Minibinder design against an HMA domain-containing protein

The target is an HMA domain-containing protein.

Target sequence: MKTTLEIQNLKCGGCANTIINKLSTVSGIDTVSVNTEHNTVELSYESEAHLEDAKKLLKTIGYPIAGDKNALGTKAKSFVSCAIGRVNS

Starting binder: SELAIMFRAVAMLLPMIAPDEKRKLRRFARRMNRILRRVLRGDKRAMRRFYNRLRRYHNRLVRKYGHRPKVREILKDMRELIEYARDYLNNQ

All structures and outcomes here are computed predictions, and none is a laboratory measurement.

Step 1. A29V+Y84D outperforms the starting design in silico. On binder helix 4, Tyr84 rests against target Leu72, whereas Asp84 forms a salt bridge with target Lys75. Binder Met6, Glu80 and Leu81 also gain contacts with target Leu72, Lys75 and Phe79, respectively. Position 29, on helix 2, makes no consistent contact before or after. The new charge pair is a plausible source of the gain, although neither substitution is tested alone. This design becomes the reference, the best so far and the basis for further substitutions.

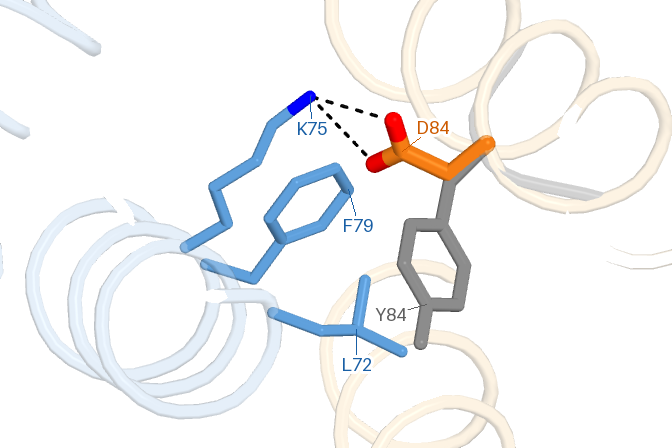
Y84D near target Leu72, Lys75 and Phe79, with the old side chain gray, the new one orange and target residues blue. Only one of the repeated predictions is pictured each time, with dashes for its possible hydrogen bonds; only those that persist from model to model count as bonds in the text.

Step 2. E2M+V10S scores far below the reference. On binder helix 1, Glu2 lies against target Leu72 and Ala76, and Val10 against target Phe79. The variant cannot be placed reliably on the target. Small, polar serine is probably a poorer partner for an aromatic ring than valine, but losing the glutamate may matter too. Both substitutions are dropped.

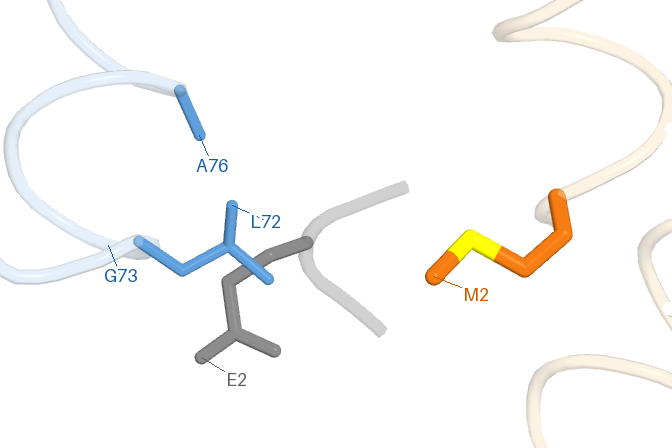
E2M with target Leu72, Gly73 and Ala76.

Step 3. With D77V+E83Q, predicted affinity decreases sharply, and the reference stands. On binder helix 4, Asp77 touches target Lys11, while Glu83 has no regular partner. No dependable binding arrangement emerges for the variant. Removing two negative charges may weaken attraction to this basic stretch of the target, and valine is an unlikely match for a lysine's charged tip.

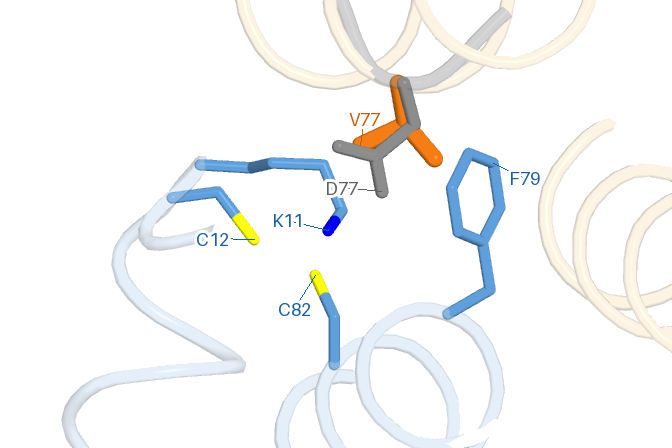
D77V with target Lys11, Cys12, Phe79 and Cys82.

Step 4. I5M+M12E is predicted to impair binding severely and is discarded. On binder helix 1, Ile5 only grazes target Ala76 and Val80, but Met12 sits against target Ala83 and Val87. Glutamate would bring a charge to that nonpolar patch, which could explain why the variant has no well-defined placement.

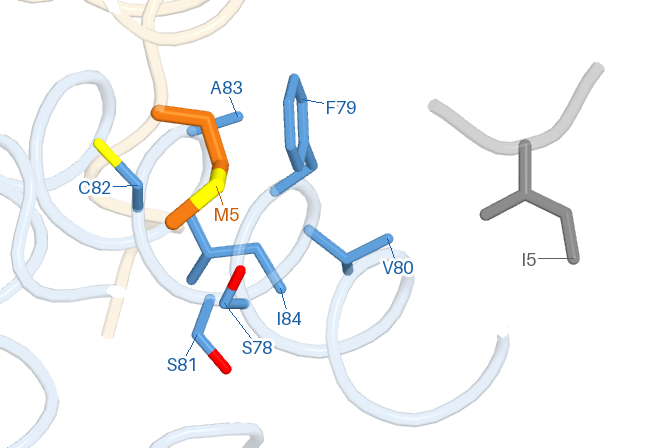
I5M with the target segment from Ser78 to Ile84.

Step 5. E2V+M6D underperforms the reference in silico by a wide margin and is not kept. Binder Met6 lies among target Leu72, Ala76 and Phe79, and binder Glu2 shares the first two of these. The variant's contacts are too uncertain to read. Burying aspartate among hydrophobic side chains is probably costly, though its effect cannot be separated from that of E2V.

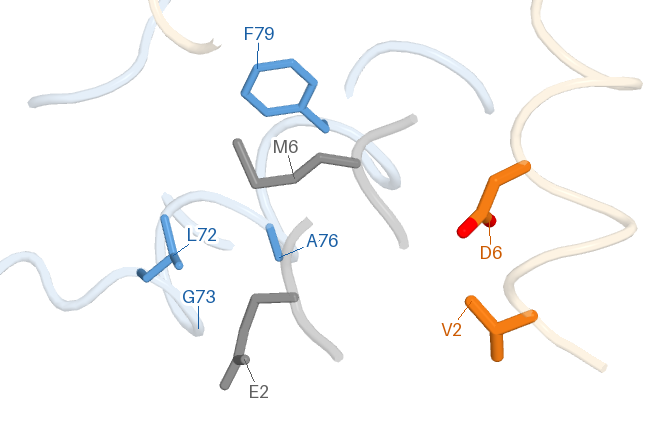
E2V+M6D with target Leu72, Gly73, Ala76 and Phe79.

Step 6. D77P+E80Q is predicted to destabilize the complex greatly, so the reference is unchanged. Binder Asp77 contacts target Lys11, while binder Glu80 touches target Phe79 and forms a salt bridge with target Lys75. Glutamine cannot preserve that charge pair, and proline, lacking a backbone amide hydrogen, may distort helix 4. Either could account for the absence of a reliable pose.

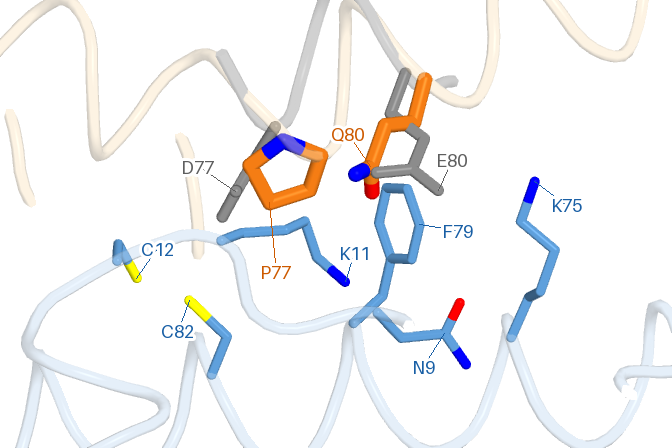
D77P+E80Q with target residues including Lys11, Lys75 and Phe79.

Step 7. For E73R+L81V, predicted affinity decreases steeply, and the pair is set aside. On binder helix 4, Glu73 touches target Cys12 and pairs with the charge of target Arg86, while Leu81 meets target Phe79. The variant's position is unresolved. Arginine would set like charges together, and the shorter valine may fall short of the ring.

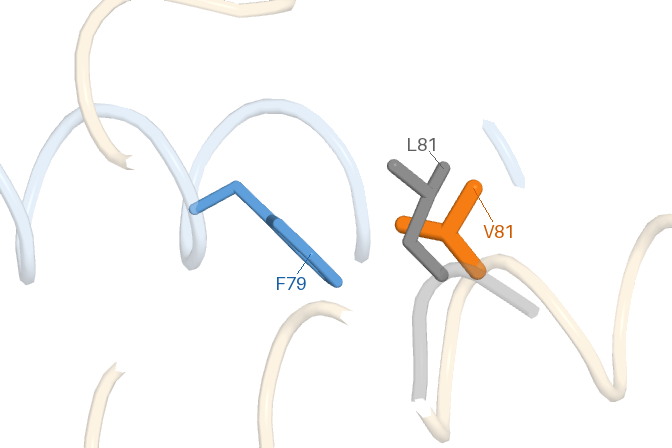
L81V with target Phe79.

Step 8. L13V+P15G scores far above the reference and replaces it. On binder helix 1, Leu13 contacts target Ala83 and Arg86; after a shift in pose, Val13 sits against the wholly nonpolar target group of Phe79, Val80 and Ala83. Position 15 has no lasting contact in either design. Binder Glu2 gains a hydrogen bond to the backbone of target Gly73, which binder Ile5 now touches, and binder Ala9 meets target Ala76. In exchange, binder Glu2 and Met6 leave Ala76, and Met6 also leaves Phe79. A smaller side chain may let the helices settle differently, and removing proline may relax helix 1, so the credit belongs to the pair.

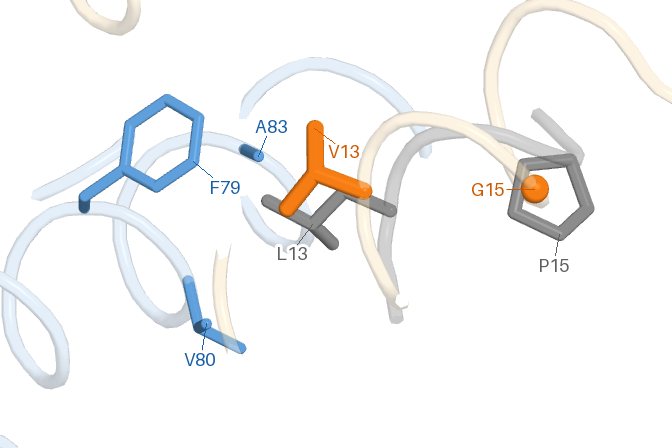
L13V+P15G with target Phe79, Val80 and Ala83.

Step 9. L3V+K70W falls far below the new reference in silico and is dropped. Binder Leu3 only brushes target Leu72, while binder Lys70, on helix 4, hydrogen-bonds to the backbone of target Ser89. The prediction yields no trustworthy arrangement for the variant. Bulky tryptophan may be unable to reproduce a bond made by the long, flexible lysine.

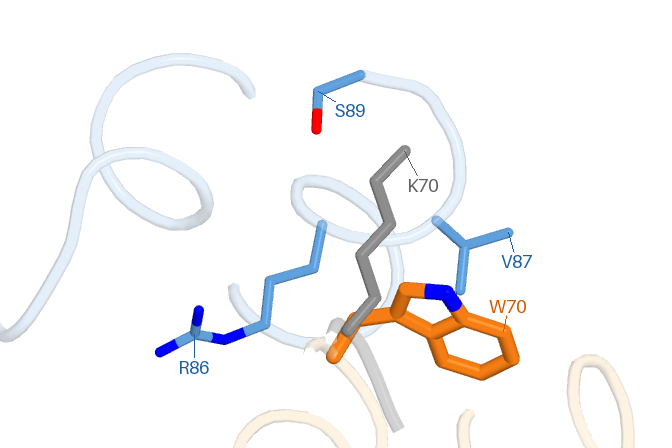
K70W with target Arg86, Val87 and Ser89.

Step 10. M16L+D84Y is predicted to impair binding greatly, and the reference holds. Binder Met16, on helix 1, spans target Ala83, Ile84 and Val87, whereas Leu16 reaches only target Arg86. Binder Asp84 by now just skims target Leu72 and Lys75, and the restored tyrosine leans on Leu72. The binder shifts: its Glu2 and Met6 return to target Ala76, its Ala9 leaves that residue, and the hydrogen bond to target Gly73 disappears. This partial reversal of step 8 may explain the loss.

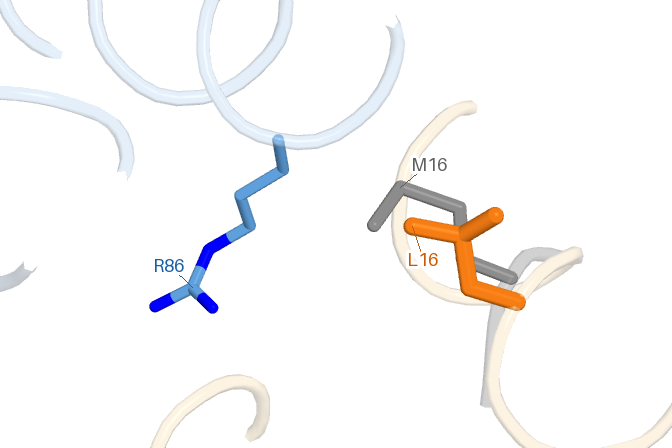
M16L with target Arg86.

Step 11. K22L+E73H underperforms heavily in silico and is not carried forward. Binder Lys22, on helix 2, has no steady partner on the target, while binder Glu73 lies against target Arg86. The variant has no clear docking position. Histidine would remove a negative charge beside the arginine, and leucine might affect the binder's own fold.

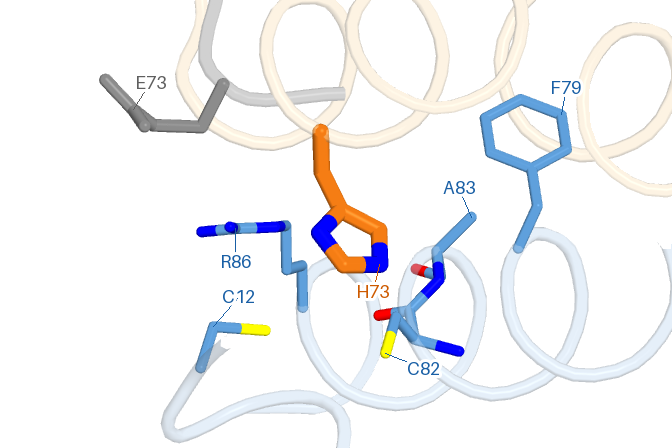
E73H with target residues including Cys12, Phe79 and Arg86.

Step 12. M16L+R63K brings a large decrease in predicted affinity, leaving the reference in place. The variant cannot be positioned with confidence. Binder Arg63, on helix 3, makes no consistent contact, and lysine keeps its charge. Suspicion therefore falls on binder Leu16, whose branched side chain may not follow methionine across target Ala83, Ile84 and Val87, though this pairing does not prove it.

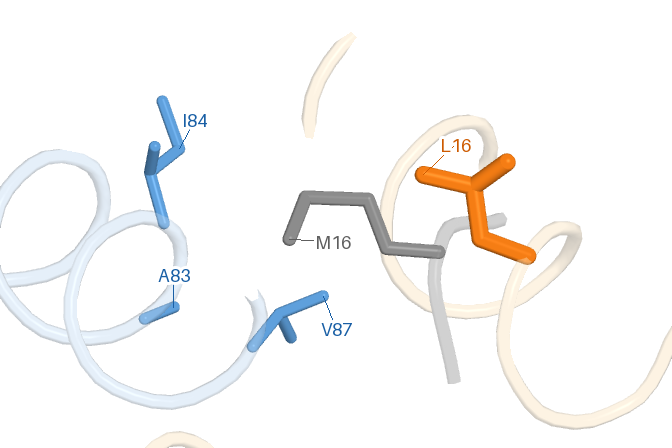
M16L with target Ala83, Ile84 and Val87.

Step 13. V13W+M78S is predicted to destabilize the complex severely and is rejected. Binder Trp13 keeps valine's contacts with target Phe79 and Ala83 but trades target Val80 for Val87. On binder helix 4, Ser78 still touches Phe79, as Met78 does. Binder Glu2 picks up target Ala71, but binder Met16 loses target Ala83, Ile84 and Val87. The large indole ring appears to crowd out its neighbor, and serine probably offers Phe79 less nonpolar surface.

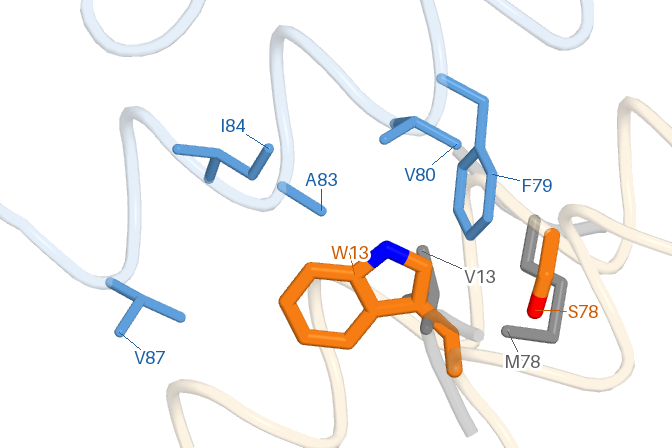
V13W+M78S with target Phe79, Val80, Ala83, Ile84 and Val87.

Step 14. I5L+E73I scores far below the reference, which is retained. Binder Ile5 rests on target Gly73, and binder Glu73 on target Arg86. The pose moves, and neither replacement keeps a steady contact. Isoleucine cannot complement the arginine's charge, and leucine's different branching may fit less well over the glycine.

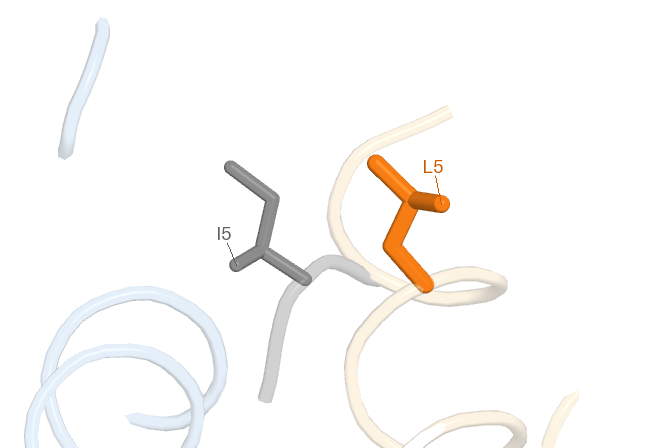
I5L, with no target residue near enough to be drawn.

Step 15. With D84W+Y88M, predicted affinity decreases greatly, and neither substitution is kept. Binder Asp84 lightly touches target Leu72 and Lys75, and binder Tyr88, a turn further along helix 4, covers Leu72. No credible placement is found for the variant. Tryptophan removes an acid near the lysine and adds bulk, while methionine gives up a flat ring; either may contribute.

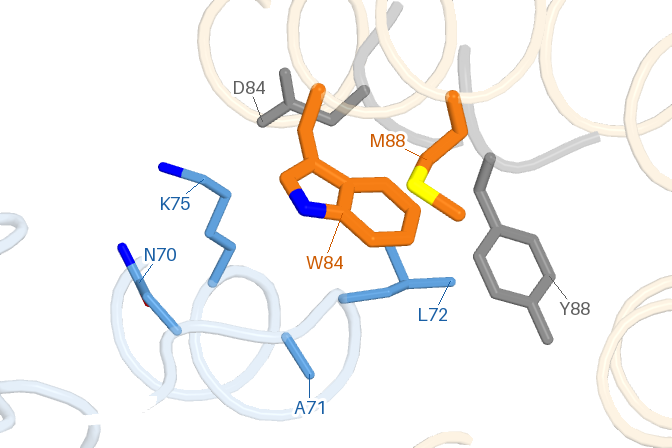
D84W+Y88M with target Asn70, Ala71, Leu72 and Lys75.

Step 16. E2K+D84A is predicted to impair binding sharply, so the reference stays. Binder Glu2 contacts target Leu72 and hydrogen-bonds to the backbone of target Gly73, whereas Lys2 touches only target Ala71. Binder Ile5 also loses Gly73. Binder Ala84 settles against target Lys75, which aspartate only grazes, but offers no opposite charge. A lysine side chain cannot accept a hydrogen bond from a backbone amide, which may loosen this end of the interface.

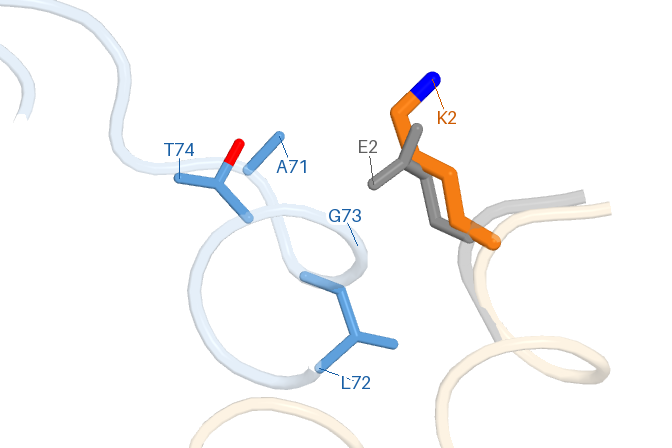
E2K with target Ala71, Leu72, Gly73 and Thr74.

Step 17. M16L+E73H greatly underperforms the reference in silico and is discarded. It alters both the nonpolar contact of binder Met16 with target Ala83, Ile84 and Val87 and the contact of binder Glu73 with target Arg86, leaving no reliable pose. Both substitutions appear in earlier losing pairs, so their separate costs remain unknown.

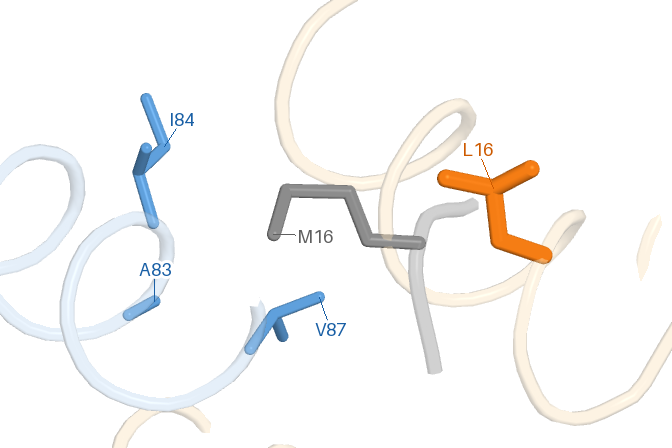
M16L beside target Ala83, Ile84 and Val87.

Step 18. M6L+M16V is predicted to destabilize the complex greatly and is not adopted. Binder Met6 meets target Leu72 at one end of the target helix, and binder Met16 meets target Ala83, Ile84 and Val87 at the other. The variant's binding geometry is uncertain. Both replacements are hydrophobic but shorter and branched, suggesting that reach or flexibility matters at one or both sites.

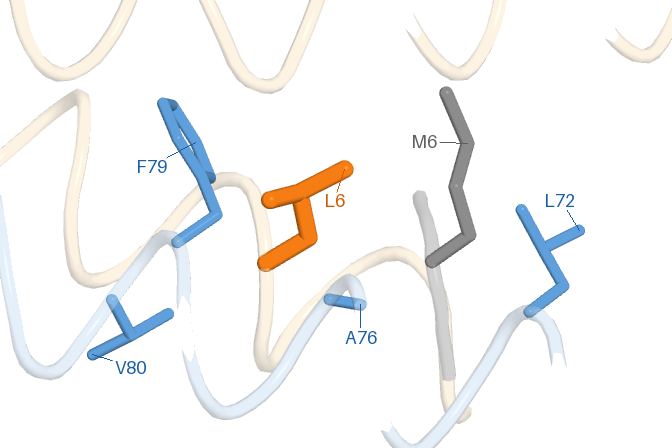
M6L with target Leu72, Ala76, Phe79 and Val80.

The best design overall comes from step 8 and carries L13V+P15G+A29V+Y84D. It scores far above the starting binder, and its interface is predicted with confidence.

Final binder: SELAIMFRAVAMVLGMIAPDEKRKLRRFVRRMNRILRRVLRGDKRAMRRFYNRLRRYHNRLVRKYGHRPKVREILKDMRELIEDARDYLNNQ

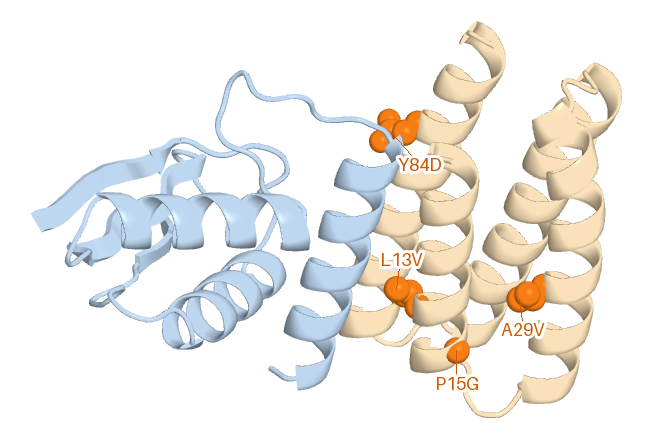
The whole final complex, with the target pale blue, the binder pale orange and side chains that differ from the start as orange spheres.

The predictions favor a binder that lays helices 1 and 4 along the nonpolar face of the target helix from Leu72 to Val87. On helix 1, binder Met6 meets target Leu72, binder Ile5, Ala9 and Met12 meet target Gly73, Ala76 and Val80, respectively, and binder Val13 and Met16 continue the strip to target Val87. The favored combination has a compact hydrophobic residue at 13, glycine in place of proline at 15 and a long, flexible methionine at 16. On helix 4, nonpolar Ile74, Met78 and Leu81 gather around target Phe79, while binder Ala85 and Tyr88 cover target Leu72.

Around this core, the predictions favor acids near the target's basic residues. Binder Glu73 and Asp77 flank target Arg86, with Asp77 forming a salt bridge, and binder Glu80 pairs with target Lys11. Binder Asp84 stays near target Lys75, though their final contact is slight. Binder Glu2 and Lys70 hold the two ends through hydrogen bonds to the target backbone at Gly73 and Ser89.

The predictions disfavor charged or small polar residues in the hydrophobic strip, loss of the surrounding acids, proline within helix 4, tryptophan at binder positions 13, 70 or 84, and branched replacements for Met16. Because every substitution is tested in a pair, each of these single-position preferences is an inference.